Researcher: The binder covers a largely hydrophobic, mostly helical surface of an archaeal HTH arsR-type domain-containing protein from a Thermoprotei archaeon.

The target sequence is: MEMLEWSLLTRPCFWKIIRVLVRENEVNISHLLHATGLNYTVLRKCLRDMENAGIVKVYRIARLRVVVLNWRHYTIPALYDLVKAIDGRLKVSESGSEGEEGSLFRQV

The starting design, a 79-residue minibinder, is: DREVLTFIILFVRAWQEQFRRQQPEPSRRAERLFRKLLEALERLRDDPDLSPAERRALARRAKRLFNQIKAEIARLAAQ

Predicted structure:
């Protein structure tokens, strides 16, 4: 059984990577560096830990290393839904005040 | 970090809801563990009066509760 560890959830790198993957589905390492703003050493270690936990898969496609969410992992639906809700609230807030009155994610 | 705590809290709530949908009946032990974990995390994020020692103790409690939830879910899946 692939196990999500507490130590990974508490790291900001984990959440930065997850948000990019939920938004963009499939990204290469260079794009992920740019999108997360992480340095390469931090990104590489965090991805390795996420791959070992079964949260992501890393494939070599041609000359690129590509990262995707591992939808076989039992927590991915919850992580995906969480990020979609957060990002949707931000988009609604940006487009108008009506989104501010909607369900803000103070309590999920 | 308050932002990370908010993400963890939202994840735990989503995880609890996902688990509920997968169960034929409510698990009282799992529900209690999720509630206690959420209470600990919300205190960590929101209580301005926690001392550093109290914060460390509450963080250790949250970690233990998280691991107990994983163990309980594994136990139920083996039945």
């Amino acid at each position: 059984m692939e196990m999500l560890e507490w130590s990974l959830l508490t790291r900001p790198c984990f959440w930065k990577i997850i948000r990019v993957l939920v938004r963009e589905n499939e990204v290469n390492i260079s794009h992920l560096l740019h999108a997360t703003g992480l340095n390469y050493t931090v990104l590489r270690k965090c991805l390795r830990d996420m791959e070992n936990a079964g949260i992501v898969k890393v494939y070599r496609i041609a000359r690129l290393r590509v990262v995707v969410l591992n939808w076989r992992h039992y927590t991915i639906p919850a992580l995906y839904d969480l990020v979609k809700a957060i990002d949707g609230r931000l988009k609604v807030s940006e487009s108008g005040s009506e989104g501010e009155e909607g369900s803000l994610f103070r309590q999920v | 970090d308050r932002e990370v705590l908010t993400f963890i809290i939202l994840f735990v709530r989503a995880w609890q809801e996902q688990f509920r949908r997968q169960q034929p009946e409510p698990s009282r032990r799992a529900e209690r563990l999720f509630r206690k974990l959420l209470e600990a995390l919300e205190r960590l994020r929101d209580d301005p009066d926690l001392s550093p020692a109290e914060r460390r103790a509450l963080a250790r409690r949250a970690k233990r509760l998280f691991n107990q939830i994983k163990a309980e879910i594994a136990r139920l899946a083996a039945q």

How do the two meet?

Modeller: Every structure and binding effect here is computed, and however plausible, none is measured. The binder's first helix lays Phe7, Ile8, Leu10 and Phe11 across a patch that includes target Leu9, Trp15, Leu79 and Leu82. Its second and third helices gather around target Trp6, and the third also meets the target's N-terminal loop.

Researcher: What does Phe7Gly + Lys63Glu do to the binder?

Modeller: Predicted binding is reduced. In the first helix, Phe7 rests against target Trp15, Arg19 and Ile86, whereas glycine only grazes Trp15 and Leu82, and nearby contacts slip. Glu63, in the third helix, still meets target Trp6. Glycine, which removes a side chain and tends to destabilize helices, is the likelier cause.

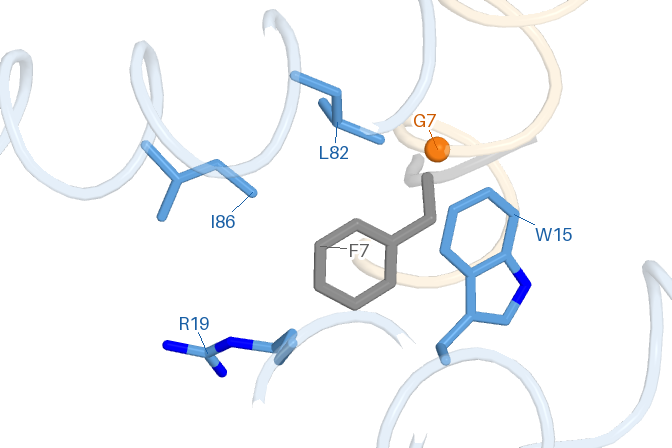
Phe7Gly near target Trp15, Arg19, Leu82 and Ile86, with the old side chain gray, the new one orange and target residues blue. Dashes in these pictures mark polar contacts in a single prediction; the text counts only contacts that most of the models share.

Researcher: And Ala62Tyr + Lys63Ile + Ala74Lys, all in the third helix?

Modeller: This step is predicted to be severely damaging, with no reliable bound arrangement. Ala62 and Lys63 both lie against target Trp6, while Ala74 has no lasting contact. Tyrosine may crowd the tryptophan, but the mutations cannot be judged separately.

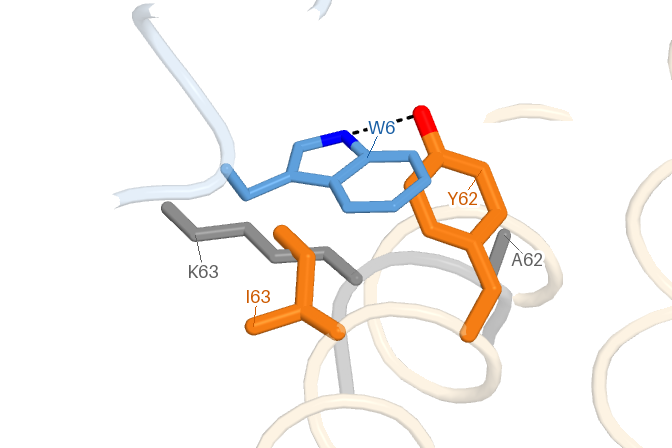
Ala62Tyr and Lys63Ile beside target Trp6.

Researcher: What about Ile8Tyr + Lys63Phe?

Modeller: Predicted binding is sharply reduced, and the binder's placement becomes uncertain. Ile8 nestles among target Trp6, Leu9, Thr10 and Trp15, and Lys63 also touches Trp6. Two added rings may be more than this space can hold.

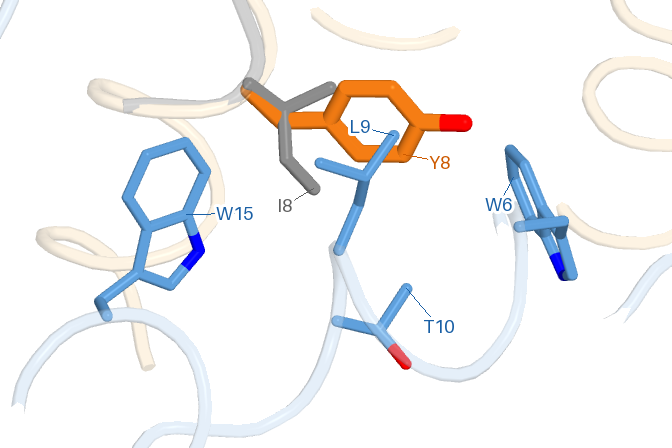
Ile8Tyr among target Trp6, Leu9, Thr10 and Trp15.

Researcher: Suppose Val4Leu joins the earlier pair, giving Val4Leu + Phe7Gly + Lys63Glu.

Modeller: That is computed to be unfavorable. Early in the first helix, Val4 touches target Thr10 and Pro12, but leucine keeps only Thr10. Gly7 again gives up the ring's packing, Glu63 stays on target Trp6, and binder Ile8 loses target Leu9. The longer side chain does not rescue the pair.

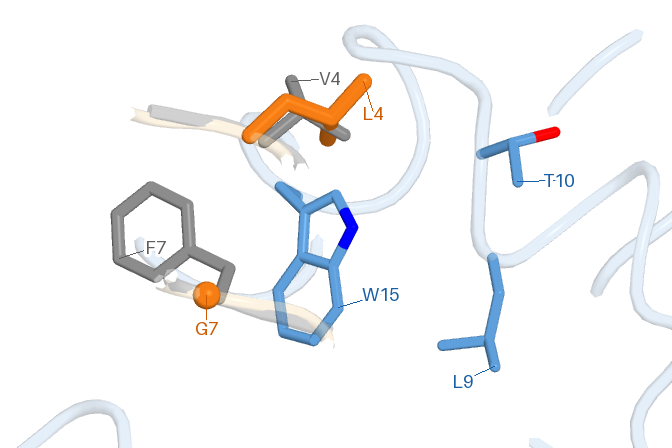
Val4Leu and Phe7Gly near target Leu9, Thr10 and Trp15, with the old binder laid onto the new pose.

Researcher: How does Leu10Ile + Phe11Leu fare?

Modeller: It is expected to reduce affinity. Phe11 fills a central pocket formed by target Leu4, Leu9, Trp15, Thr75, Ala78, Leu79 and Leu82. Leucine reaches only Leu9, Trp15 and Leu79, probably leaving it underfilled. Ile10 also keeps target Leu82 but loses Ile86 and Val108, so both may contribute.

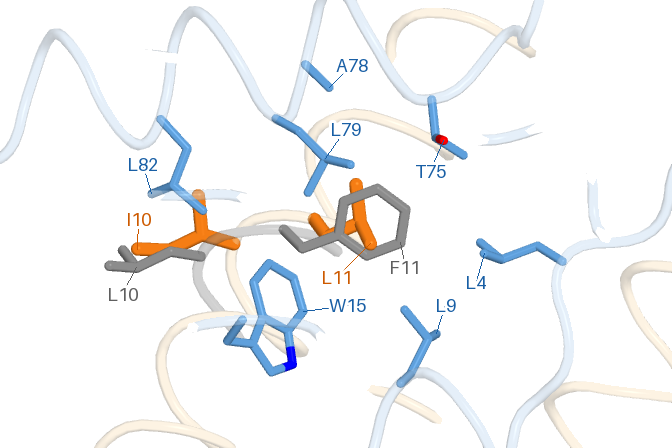
Phe11Leu and Leu10Ile with target Leu4, Leu9, Trp15, Leu79 and Leu82.

Researcher: What happens with Phe7Ile + Ile8Trp + Arg45Trp?

Modeller: The combination is computed to be highly unfavorable, and no dependable complex emerges. Arg45, in the second helix, has no steady target contact to lose. Overfilling the Ile8 site beside target Trp6 is plausible, though replacing Phe7 on target Trp15 could matter too.

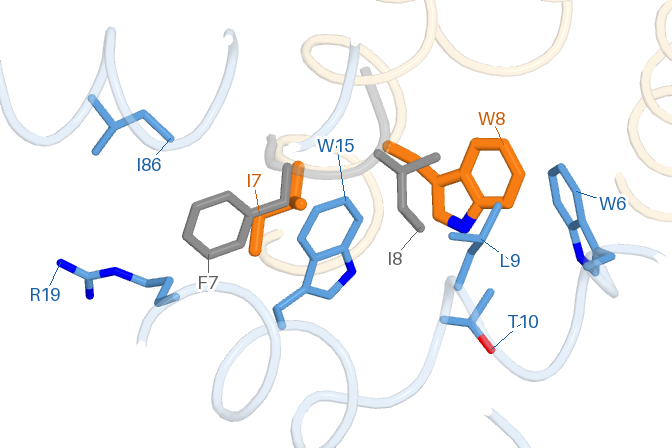
Ile8Trp and Phe7Ile near target Trp6, Leu9, Trp15 and Arg19.

Researcher: And Ala14Phe + Lys70Val?

Modeller: Predicted binding is improved, making this the best design so far. In the first helix, Ala14 touches only target Ala78, while phenylalanine spreads over Asp81, Leu82, Ala85 and Phe105 as well. In the third, Val70 keeps target Met3 but gives up lysine's salt bridge to Glu5 and hydrogen bond to the Leu4 backbone. Extra buried surface may outweigh those losses, though neither mutation is tested alone.

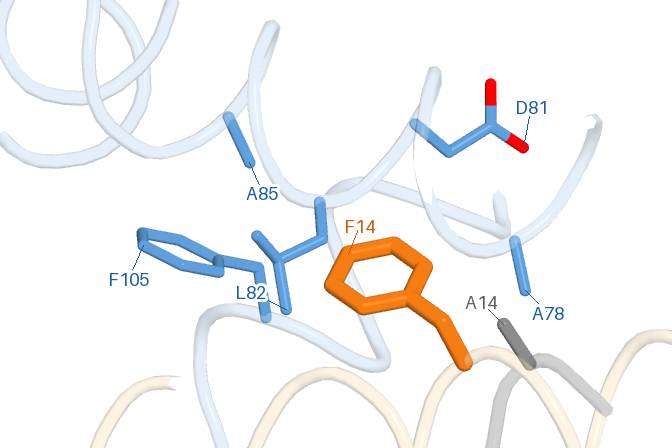
Ala14Phe against target Ala78, Asp81, Leu82, Ala85 and Phe105.

Researcher: From that design, what does Glu3Gly + Arg21Lys + Val70Ile do?

Modeller: It is expected to reduce affinity greatly, with no trustworthy docking. Glu3 only brushes target Arg19, Arg21 has no stable contact, and Val70 rests on target Met3. These modest contacts do not explain so large a drop.

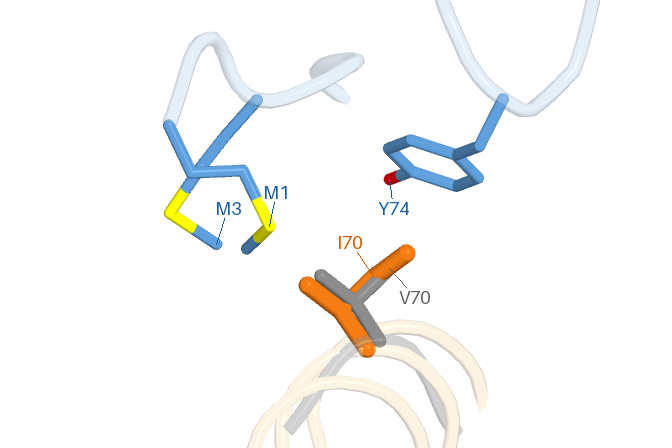
Val70Ile near target Met1, Met3 and Tyr74, with the variant laid onto the earlier design's pose.

Researcher: What about Trp15Leu + Gln22Glu + Lys63Glu?

Modeller: This is predicted to be advantageous, and all three carry forward. In the first helix, binder Trp15 leans on target Tyr74. Leucine turns to target Ala78 instead, and binder Ile73 picks up Tyr74, perhaps because there is now room. Residue 22 stays clear of the target, and Glu63 keeps target Trp6. Its presence here supports suspecting Gly7 in the earlier losses.

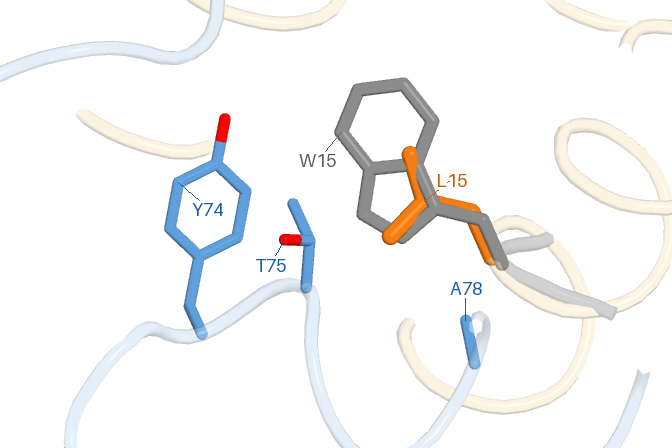
Trp15Leu beside target Tyr74, Thr75 and Ala78.

Researcher: And Leu15Ile + Val70Arg?

Modeller: Predicted binding is essentially unchanged, so the best design so far stays. Ile15 adds target Met3 and Thr75 to Ala78. Arg70 keeps target Met3, hydrogen bonds to its backbone and reaches Glu5, but binder Leu41 loses target Trp6. The new contacts bring no net gain.

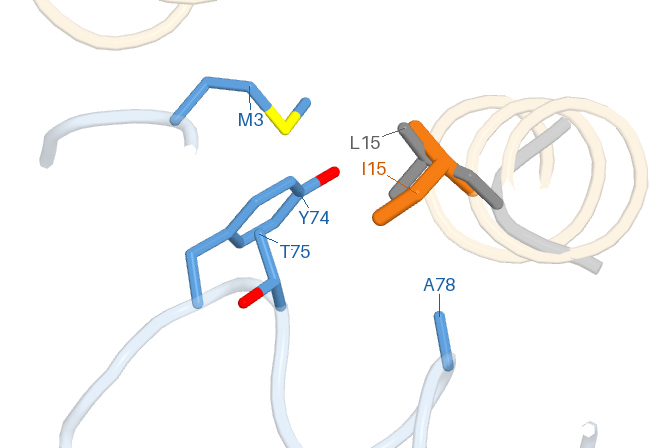
Leu15Ile among target Met3, Tyr74, Thr75 and Ala78.

Researcher: What follows from Leu10Glu + Phe14Ala?

Modeller: The pair is predicted to be tolerated, with no clear gain, and is not kept. Glu10 touches target Leu82 and Ile86 as leucine does, presumably through its carbon stem. Ala14 retreats to target Ala78 alone. Either the ring matters less than its contacts suggest, or glutamate compensates.

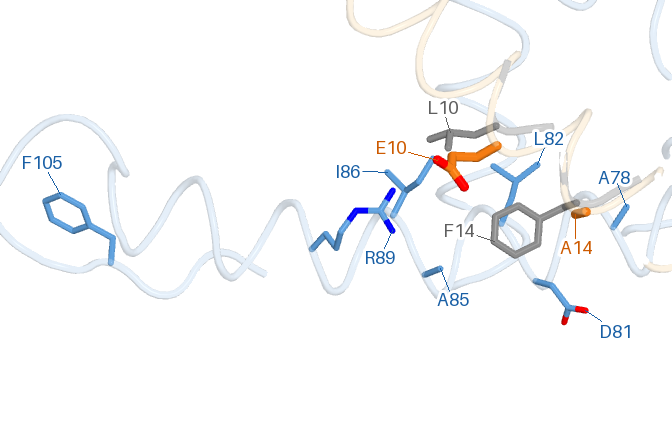
Phe14Ala and Leu10Glu near target Ala78, Asp81, Leu82, Ala85 and Ile86.

Researcher: How about Phe11Tyr + Leu41Phe?

Modeller: Predicted binding is greatly reduced, and the binder shifts. Tyr11 hydrogen bonds to the target Leu4 backbone but loses target Trp15, Ala78 and Leu79. In the second helix, Phe41 meets target Trp6 as leucine does, while binder Ile8 loses it. The hydroxyl may pull the ring out of its nonpolar pocket, though bulk at 41 could also move the binder.

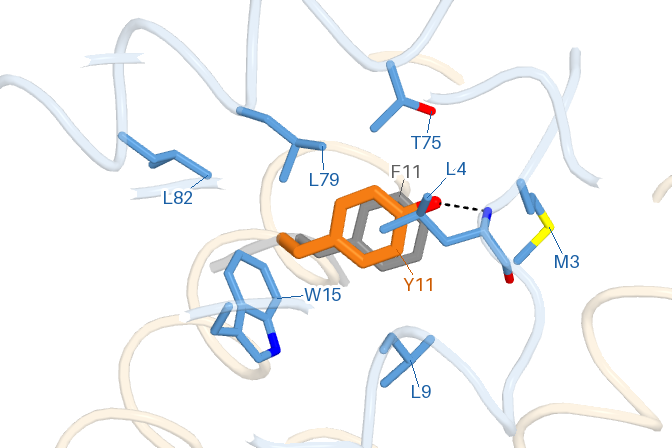
Phe11Tyr near target Leu4, Leu9, Trp15 and Leu79, with the old binder laid onto the new pose.

Researcher: And Leu37Phe + Phe66Trp?

Modeller: These are expected to enhance affinity, and both enter the best design so far. From the second helix, Phe37 reaches target Trp6, which leucine does not steadily touch. From the third, Trp66 keeps phenylalanine's packing on target Trp6 and Leu9 and adds a hydrogen bond to the Leu4 backbone. Its indole NH offers a donor that phenylalanine lacks, so either mutation could help.

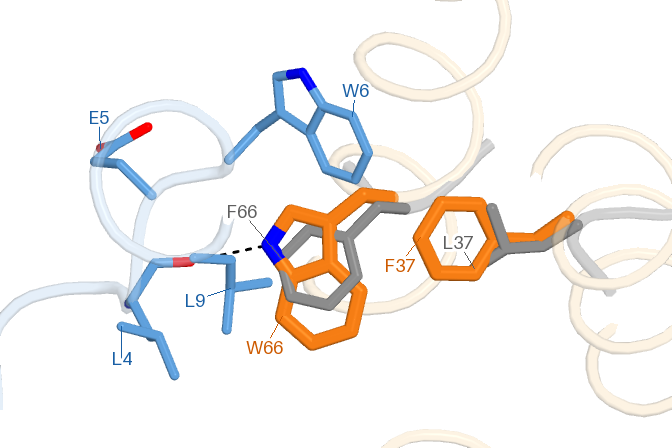
Phe66Trp and Leu37Phe around target Leu4, Glu5, Trp6 and Leu9.

Researcher: What does Ile8Leu + Trp66Phe do?

Modeller: It is computed to be strongly unfavorable. Phe66 still lies against target Trp6 and Leu9, and touches Leu4, but the backbone hydrogen bond is gone. Leu8, branched differently from isoleucine, loses target Thr10. Since earlier designs dock with Phe66, the shape at position 8 may matter alongside the lost bond.

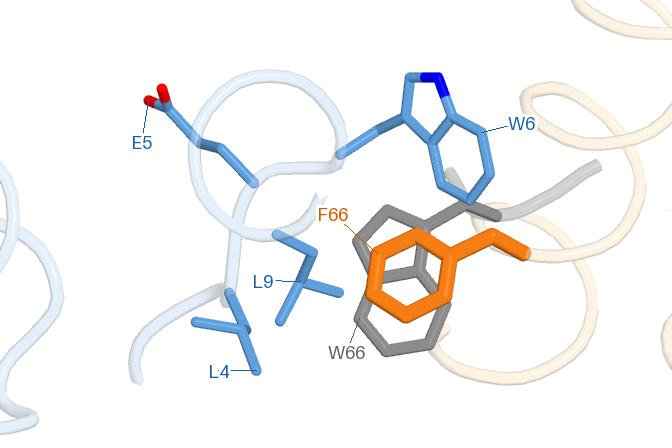
Trp66Phe beside target Leu4, Glu5, Trp6 and Leu9.

Researcher: And Phe14Tyr + Leu15Thr?

Modeller: That is predicted to be very damaging, and the binder moves. Tyr14 hydrogen bonds to target Asp81 but leaves Leu82 and Ala85. The smaller, polar Thr15 loses target Ala78, and binder Gln18 loses its bond to the target Tyr74 backbone. Trading nonpolar packing for hydroxyls seems a poor exchange here.

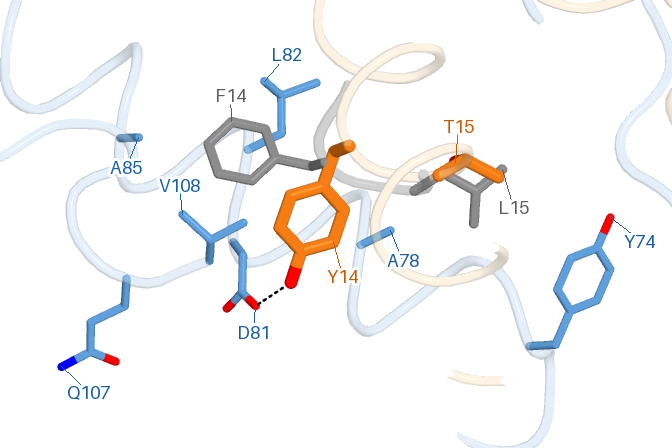
Phe14Tyr and Leu15Thr near target Tyr74, Ala78, Asp81, Leu82 and Ala85.

Researcher: What about Phe7Asp + Lys36Glu?

Modeller: This step is computed to be favorable, and both mutations are kept. Asp7 gives up phenylalanine's contact with target Ile86, retains Trp15 and forms a salt bridge with Arg19. Residue 36, in the second helix, has no steady contact before or after. Charge pairing is the likely benefit, and one that glycine and isoleucine cannot offer, though Glu36 may act indirectly.

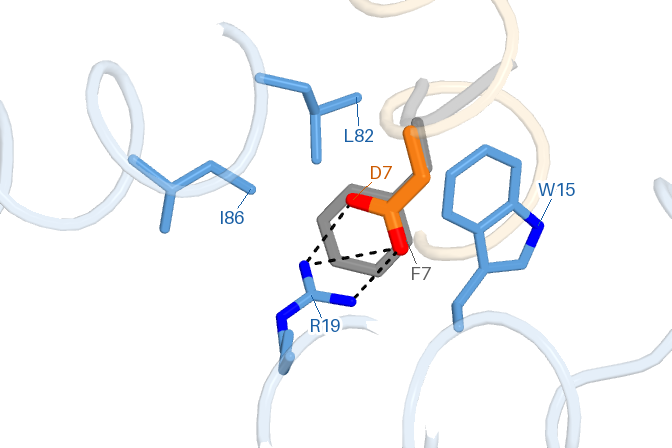
Phe7Asp near target Trp15, Arg19, Leu82 and Ile86.

Researcher: How does Phe11Met + Phe37Asp fare?

Modeller: Predicted binding is drastically reduced, leaving no credible bound structure. Flexible methionine replaces the ring in the pocket around target Leu9 and Leu79, while a charge replaces the ring against target Trp6. Either could undermine the hydrophobic packing.

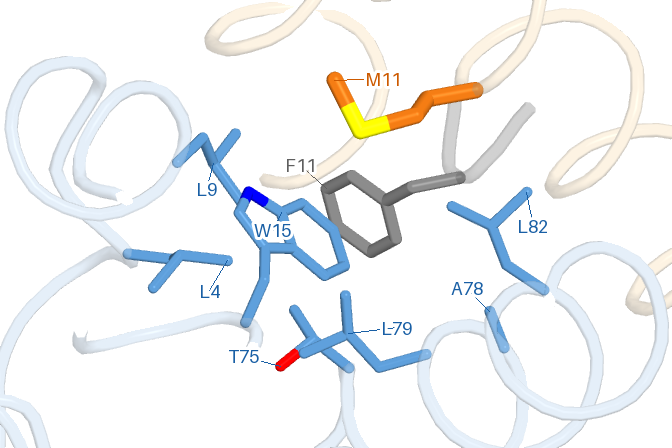
Phe11Met among target Leu4, Leu9, Trp15, Ala78 and Leu79.

Researcher: And Phe11Trp + Phe14Tyr?

Modeller: They are expected to reduce affinity substantially. Both new rings touch the same target residues as the old ones, and binder Glu22 even gains a hydrogen bond to target Tyr74, although binder Ala74 loses target Met1. The contacts hardly explain the drop. A strained fit or a poorly satisfied hydroxyl is possible.

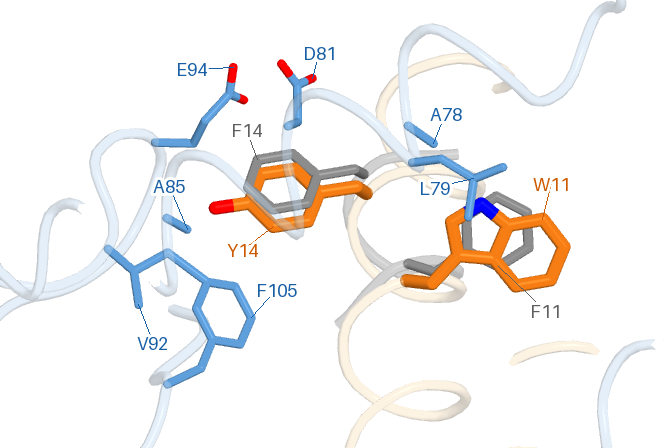
Phe11Trp and Phe14Tyr near target Ala78, Leu79, Asp81 and Ala85.

Researcher: Which design is best overall?

Modeller: The one carrying Phe7Asp + Ala14Phe + Trp15Leu + Gln22Glu + Lys36Glu + Leu37Phe + Lys63Glu + Phe66Trp + Lys70Val. Its predicted binding is greatly improved over the start, with a confidently modelled interface.

Its sequence is: DREVLTDIILFVRFLQEQFRREQPEPSRRAERLFREFLEALERLRDDPDLSPAERRALARRAERLWNQIVAEIARLAAQ

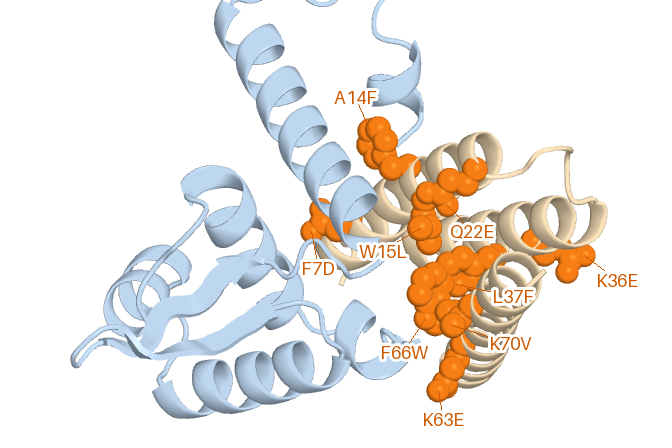
The whole final complex, with the target pale blue, the binder pale orange and side chains that differ from the start as orange spheres.

Researcher: So what does this target want from a binder?

Modeller: The predictions favor a closely fitted hydrophobic center, with Phe11 in the pocket around target Leu9 and Leu79, and Ile8 between target Trp6 and Trp15. Every variant replacing either fares worse, although always alongside other mutations.

Around target Trp6, they favor aromatic Phe37 and Trp66, the latter also bonding to the target Leu4 backbone, supported by Leu41, small Ala62 and Glu63. At the edges, they favor an acidic residue at 7 facing target Arg19, and leucine or isoleucine at 15 over target Ala78, while Gln18 bonds to the target backbone nearby. Phenylalanine suits 14 but may be dispensable, and positions 10 and 70 can accept charge in some combinations.

They argue against glycine at 7, hydroxyls at 11, 14 and 15, and large rings at 8, 62 or 63. Since the mutations come in groups, these preferences remain inferences.